# Designing a minibinder for the strands of a hemagglutinin repeat protein

An exposed β-strand poses a chemical problem: its backbone offers hydrogen bonds that water already satisfies, so a binder must replace that water while accommodating the side chains nearby. The site on this target, a hemagglutinin repeat-containing protein from Burkholderiaceae, mixes small, hydrophobic and charged residues across its strands and loops. All structures and binding outcomes here are computed, and none is measured.

Target sequence: GRQGSIASTGDLLVRAGNDLTVHGANITAGGNAQVTAGHDLLVDAVRSTTSQSVTQNSQHHWEADSTTHQGSTISAGGSLAMQSGNDTTFKGAKVSAGQDLVVVAGGNLTATTVTDTSKYNNVAADDKARKESSRTYDETVIGTTFSAGHDATFAAVNANAGGQARTDGKGNVTFIGSSVTAGTAQQD

Starting binder: MEREYRDPDGAILRLERDGNRVQIRIIERDPDTGAPDELEIEFNLSDKVEIDLGDFSDPIAEALQ

Initially, the binder's fourth strand pairs with target Leu13, Arg15 and Gly17, while its fifth strand and the preceding loop pair with target Ser5, Ala7 and Thr9. Each step makes changes to the incumbent, the best binder so far.

## The fourth strand and its surroundings

Suppose someone swaps in p.Glu40Tyr/p.Asp52Trp/p.Gly54Tyr. Would that be an upgrade for binding? No, a predicted downgrade, so the starting design stays. Beforehand, binder Glu40 makes a salt bridge, packing contact and backbone hydrogen bond with target Arg15. Binder Asp52 pairs with target Ser5, and binder Gly54 grazes target Arg2. The variant cannot be placed reliably on the target. Lost charge pairing or added aromatic bulk could be responsible.

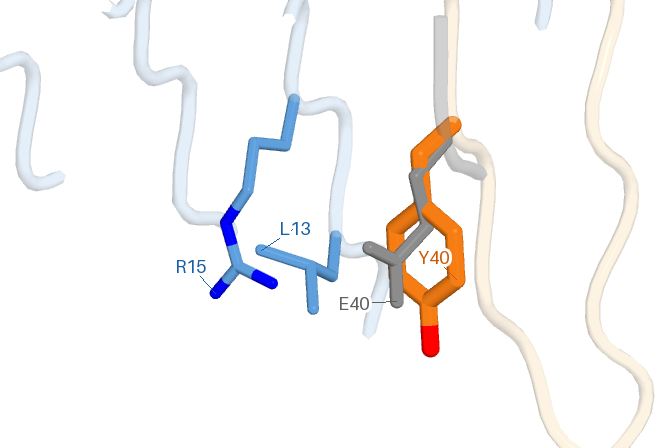
The p.Glu40Tyr change, with the old side chain in gray, the new one in orange, and target Leu13 and Arg15 in blue. In every panel, a dashed line is a polar contact in that particular model; the discussion ignores those that don't recur across predictions.

Is it true, as a colleague thinks, that p.Pro36Leu/p.Leu39Glu/p.Ile41Gly binds more poorly than the incumbent? Yes, the prediction agrees, and the changes are dropped. Binder Pro36 hydrogen-bonds through its backbone to target Asn18, while binder Leu39 and Ile41 rest against target Ala16 and Ile6, respectively. No dependable complex emerges afterward. Trading two hydrophobic side chains for a charge and a gap plausibly undermines the packing.

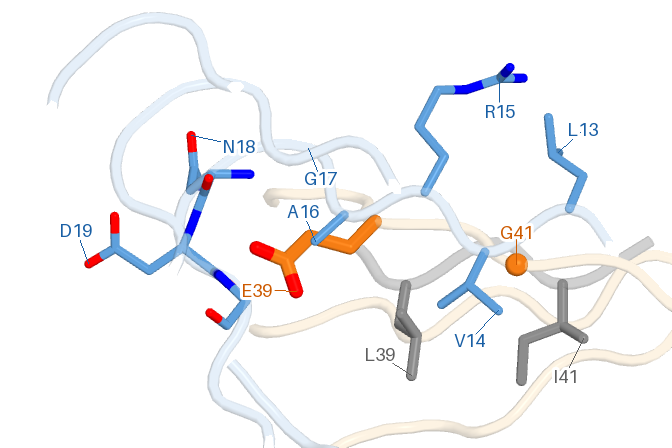
The p.Leu39Glu/p.Ile41Gly changes, overlaid on the earlier design's pose, beside target Leu13 through Leu20.

Does the p.Phe43Lys variant hold on to the target more tightly? Seemingly not; its modelled grip loosens, and phenylalanine stays. Binder Phe43 only brushes target Asp11 and Leu12, yet with lysine the binder's position becomes uncertain. Such light contact explains little, though the ring may support a hydrophobic interior that tolerates charge poorly.

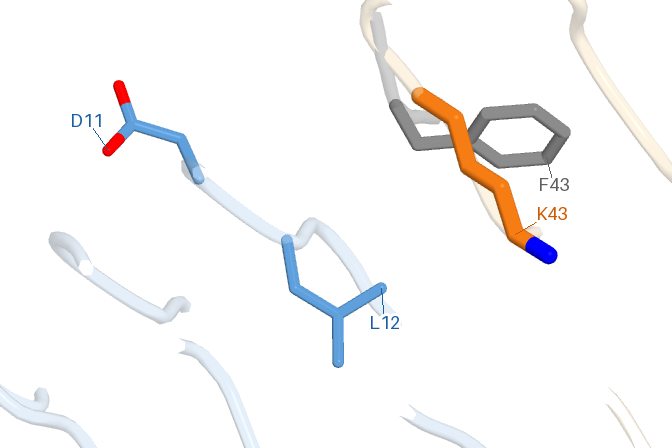
The p.Phe43Lys change beside target Asp11 and Leu12.

Suppose the binder receives p.Asp37Asn/p.Ala61Arg. Is that an upgrade? Yes, a large one in predicted binding, and this variant becomes the incumbent. Binder Asp37 merely skirts target Gly1 and the loop from Gly17 to Asp19. Its replacement packs against target Asn18 and hydrogen-bonds to the backbone of Asn18 and Asp19. An amide can donate hydrogen bonds where a carboxylate cannot, and it avoids repelling target Asp19. Binder position 61, in the helix, has no lasting target contact either way, so Asn37 is the likelier contributor, although this step does not separate them.

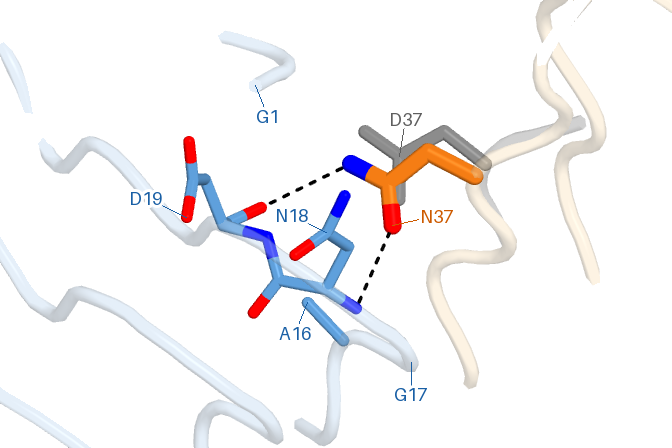
The p.Asp37Asn change beside target Gly1 and Ala16 through Asp19.

## Backbone pairing along both strands

Does p.Glu38Lys/p.Ile51Leu bind more poorly than the incumbent, as a colleague suspects? Yes, computed binding is weaker, and neither change is kept. Binder position 38 retains its backbone pairing with target Gly17. Binder Leu51 settles against target Ile6, which isoleucine only grazes, but binder Glu40 stops packing against target Arg15. That loss may outweigh the new contact.

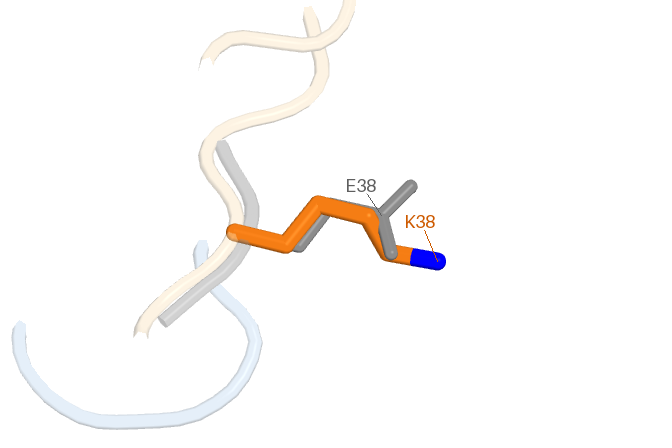
The p.Glu38Lys change, with no target residue near enough to draw.

Does p.Ile26Trp/p.Lys48Trp/p.Val49Thr give a tighter hold? Seemingly not; the predicted grip loosens greatly, and the incumbent stands. Before the changes, binder Ile26 lightly meets target Arg2, the backbone of binder Lys48 bonds to target Thr9, and binder Val49 lies against target Ser8. Afterward there is no trustworthy bound arrangement. The tryptophans may crowd their surroundings, or threonine may be too polar for valine's place.

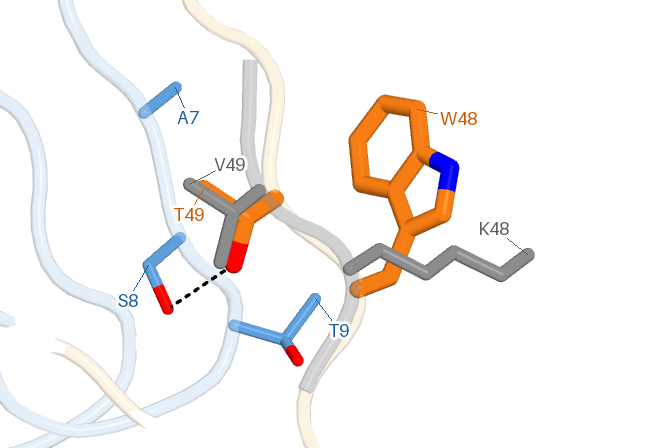
The p.Lys48Trp/p.Val49Thr changes beside target Ala7, Ser8 and Thr9.

Would swapping in p.Glu50Ile be an upgrade for binding? No, it is a computed downgrade, so glutamate remains. Either residue at this position in the binder's fifth strand pairs with the backbone of target Ala7. Isoleucine generally suits strands, and the unchanged contact leaves the decline unexplained.

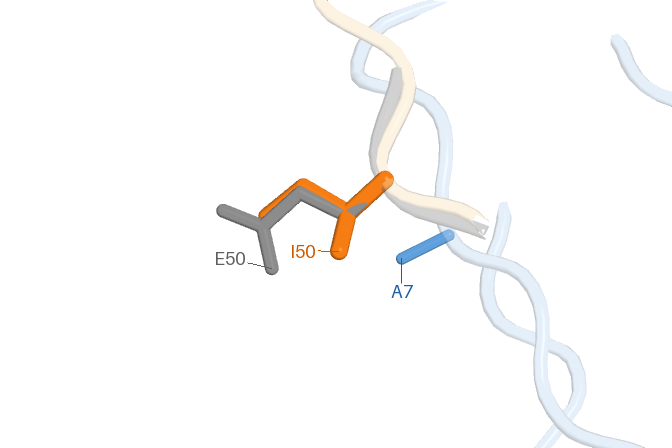
The p.Glu50Ile change beside target Ala7.

## Around the target's loops

A colleague expects p.Asn37Thr to bind more poorly than the incumbent. Is that so? Yes, far more poorly in the prediction, and asparagine is retained. Binder Thr37 makes only glancing contact with target Asn18, losing both the packing and the hydrogen bonds to the Asn18 and Asp19 backbone. Threonine is also neutral and polar, so this isolated change suggests that the amide's reach and geometry matter beyond the absence of charge.

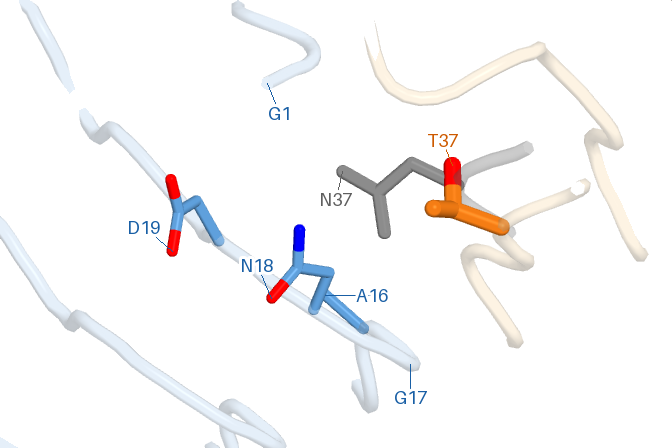
The p.Asn37Thr change beside target Gly1 and Ala16 through Asp19.

Does the p.Leu39Gln/p.Lys48His variant cling more tightly? Apparently not; its modelled hold weakens, and it is set aside. Binder position 39 exchanges packing against target Ala16 for a hydrogen bond to target Gln3, while binder His48 preserves the backbone bonds to target Thr9. A salt bridge between binder Glu28 and target Arg2 also disappears. The new polar contact may be poor compensation for leucine's hydrophobic fit.

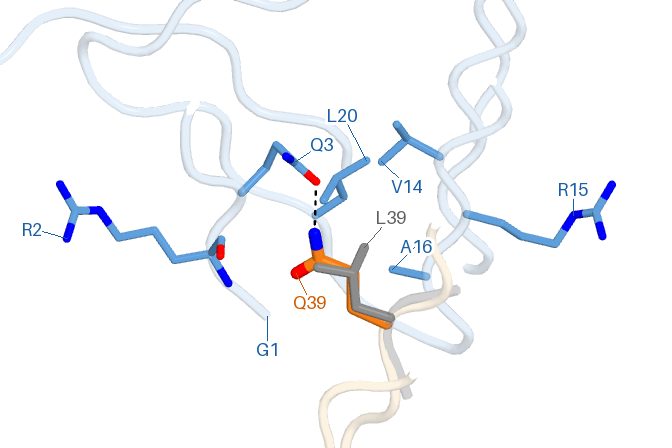
The p.Leu39Gln change among target residues including Arg2, Gln3, Ala16 and Leu20.

Suppose p.Asp47Glu goes in. Would binding be upgraded? No, the prediction is a steep downgrade, and aspartate stays. Binder Asp47 sits in a loop against target Thr9 and Gly10, whereas the glutamate variant finds no convincing placement. Since the charge is unchanged, the extra methylene group probably disturbs a close fit or the loop's shape.

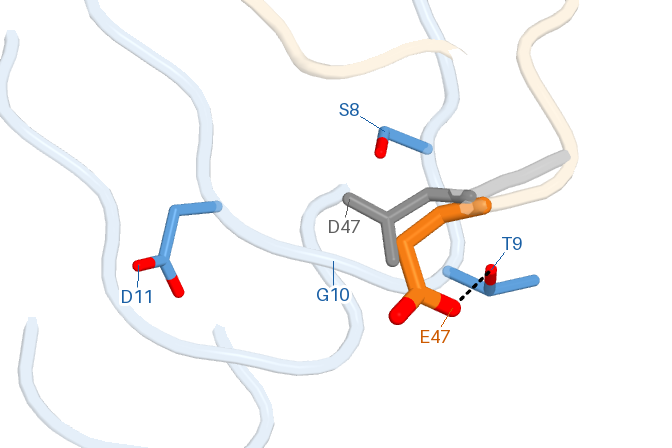
The p.Asp47Glu change beside target Ser8 through Asp11.

## Side chains on and around the paired strands

Is a colleague justified in thinking that p.Glu42Phe/p.Asn44Asp/p.Ile51Pro binds more poorly? No, it is predicted to bind more strongly, and all three changes enter the incumbent. Binder Phe42 keeps glutamate's backbone pairing and packing with target Leu13 and also reaches target Arg15. An aromatic ring can lie well against both leucine and arginine. Binder position 44 still has no persistent target contact, and position 51 still only skims target Ser5 and Ile6.

Elsewhere, binder Val49, Asp52 and Leu53 gain packing against target Ile6, Ser5 and Gly4, respectively, while binder Glu28 loses its salt bridge to target Arg2. Broader packing may explain the gain, but no single change can claim it.

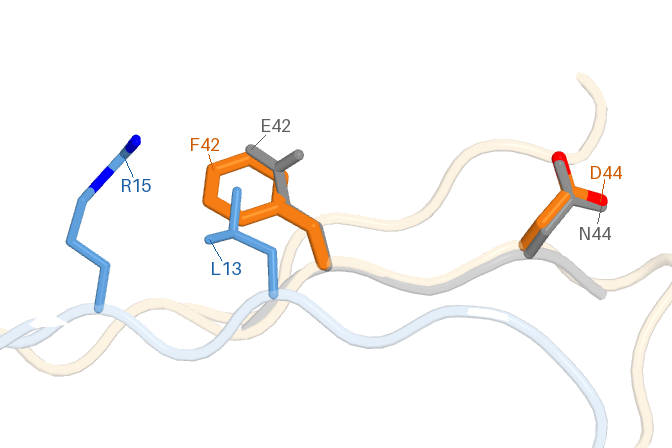
The p.Glu42Phe/p.Asn44Asp changes with target Leu13 and Arg15.

Does p.Lys48Val/p.Glu50Thr tighten the hold on the target? Seemingly not; the computed grip stays similar, and the incumbent remains. Binder positions 48 and 50 keep their backbone bonds to target Thr9 and Ala7, and valine adds packing against Thr9 without evident net benefit. Backbone contacts may allow some side-chain freedom, although the earlier isoleucine at position 50 shows limits.

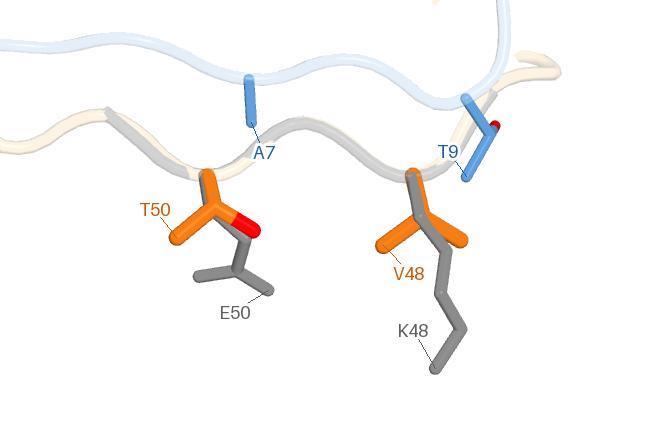
The p.Lys48Val/p.Glu50Thr changes beside target Ala7 and Thr9.

If someone swaps in p.Leu39Ile/p.Phe42Leu, is that an upgrade? No, more of a wash in predicted binding, so neither is adopted. Packing by binder position 39 shifts from target Ala16 to Leu20. Binder Leu42 keeps both interactions with target Leu13 but misses Arg15. Hydrophobic character may matter more here than exact shape, unless the two changes offset each other.

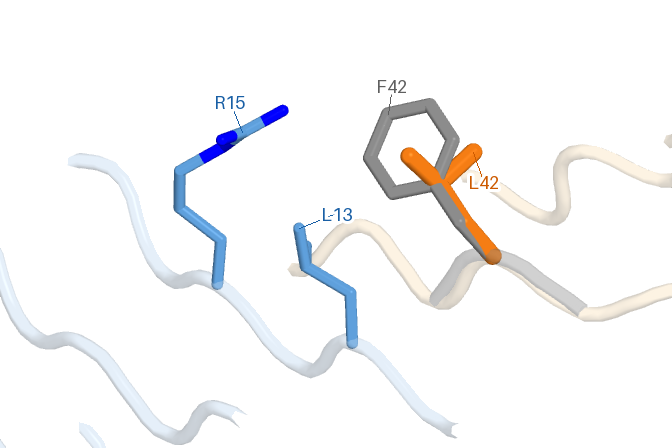
The p.Phe42Leu change beside target Leu13 and Arg15.

Is it true, as a colleague suggests, that p.Lys48Leu/p.Leu53Ala binds less well? Yes, modelled binding is much weaker, and both changes are discarded. In the incumbent, binder Lys48 bonds through its backbone to target Thr9, and binder Leu53 covers target Gly4. The variant has no well-defined bound position. Because valine is tolerated at position 48 in another pairing, suspicion falls on shortening Leu53, though neither change is tested alone.

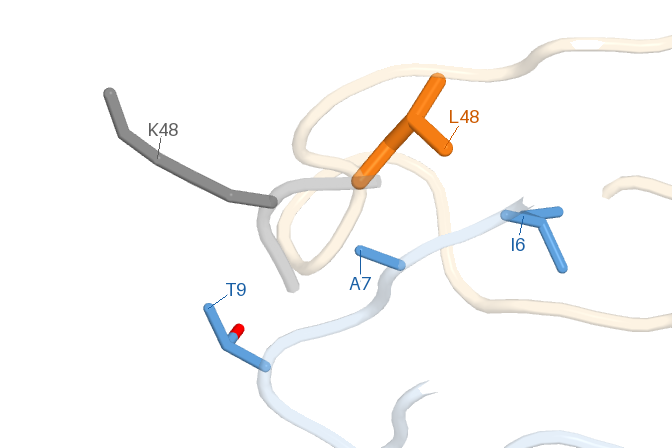
The p.Lys48Leu change beside target Ile6, Ala7 and Thr9.

Does the p.Glu40His variant hold on more firmly? Seemingly not; its predicted grip slackens, and glutamate is kept. Binder His40 preserves backbone pairing with target Arg15 but loses the salt bridge and packing. A new hydrogen bond from binder Glu28 to the backbone of target Arg2 apparently fails to compensate. Mostly neutral histidine is probably a poorer partner for positively charged arginine.

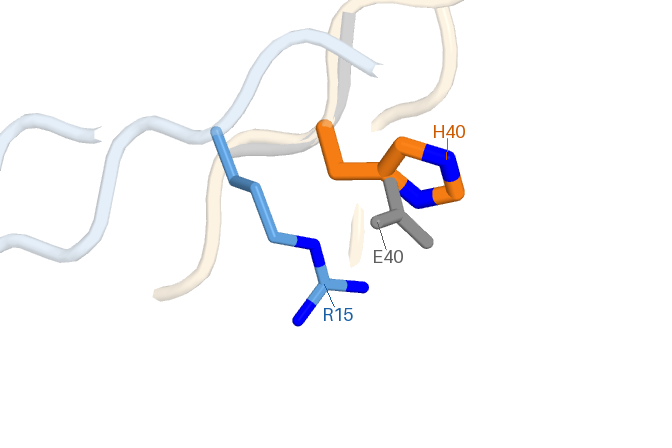
The p.Glu40His change beside target Arg15.

Suppose someone introduces p.Ile24Leu. Would that upgrade binding? Yes, it is a predicted upgrade and becomes the incumbent. Binder position 24, in the third strand, makes no sustained target contact with either side chain, so contacts do not explain the gain. Leucine's different branching might improve packing within the binder.

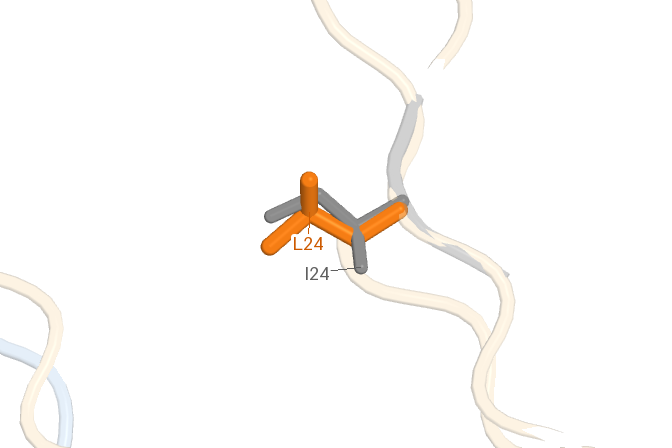
The p.Ile24Leu change, with no target residue near enough to draw.

## The whole interface

The best design carries p.Ile24Leu/p.Asp37Asn/p.Glu42Phe/p.Asn44Asp/p.Ile51Pro/p.Ala61Arg. It is predicted to bind far better than the starting design, and its interface is modelled with confidence.

Final binder: MEREYRDPDGAILRLERDGNRVQLRIIERDPDTGAPNELEIFFDLSDKVEPDLGDFSDPIREALQ

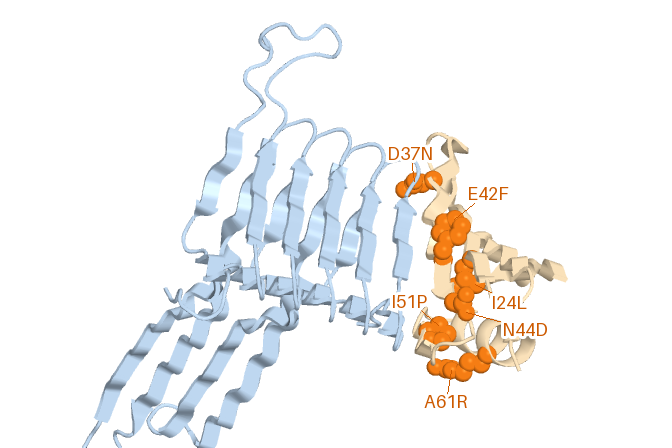
The final complex, with the target in pale blue, the binder in pale orange, and side chains that differ from the start as orange spheres.

The predictions favor a binder that pairs backbones along two stretches: binder positions 38, 40 and 42 with target Gly17, Arg15 and Leu13, and binder positions 48, 50 and 52 with target Thr9, Ala7 and Ser5. The clearest side-chain preferences are asparagine at binder position 37 for the target's Asn18–Asp19 backbone, a short aspartate at 47 against target Thr9 and Gly10, and glutamate at 40 opposite target Arg15.

They also appear to favor hydrophobic side chains at binder positions 39, 41, 42, 43, 49 and 53, which together cover target Gly4, Ile6, Ser8 and Leu13 through Ala16, although only position 43 is tested alone. Binder Leu24 and Glu50 each outperform isoleucine for unclear reasons. The predictions argue against putting charged or polar groups into the hydrophobic positions, trimming those side chains, adding several bulky aromatics at once, lengthening binder Asp47, or giving up the amide of binder Asn37.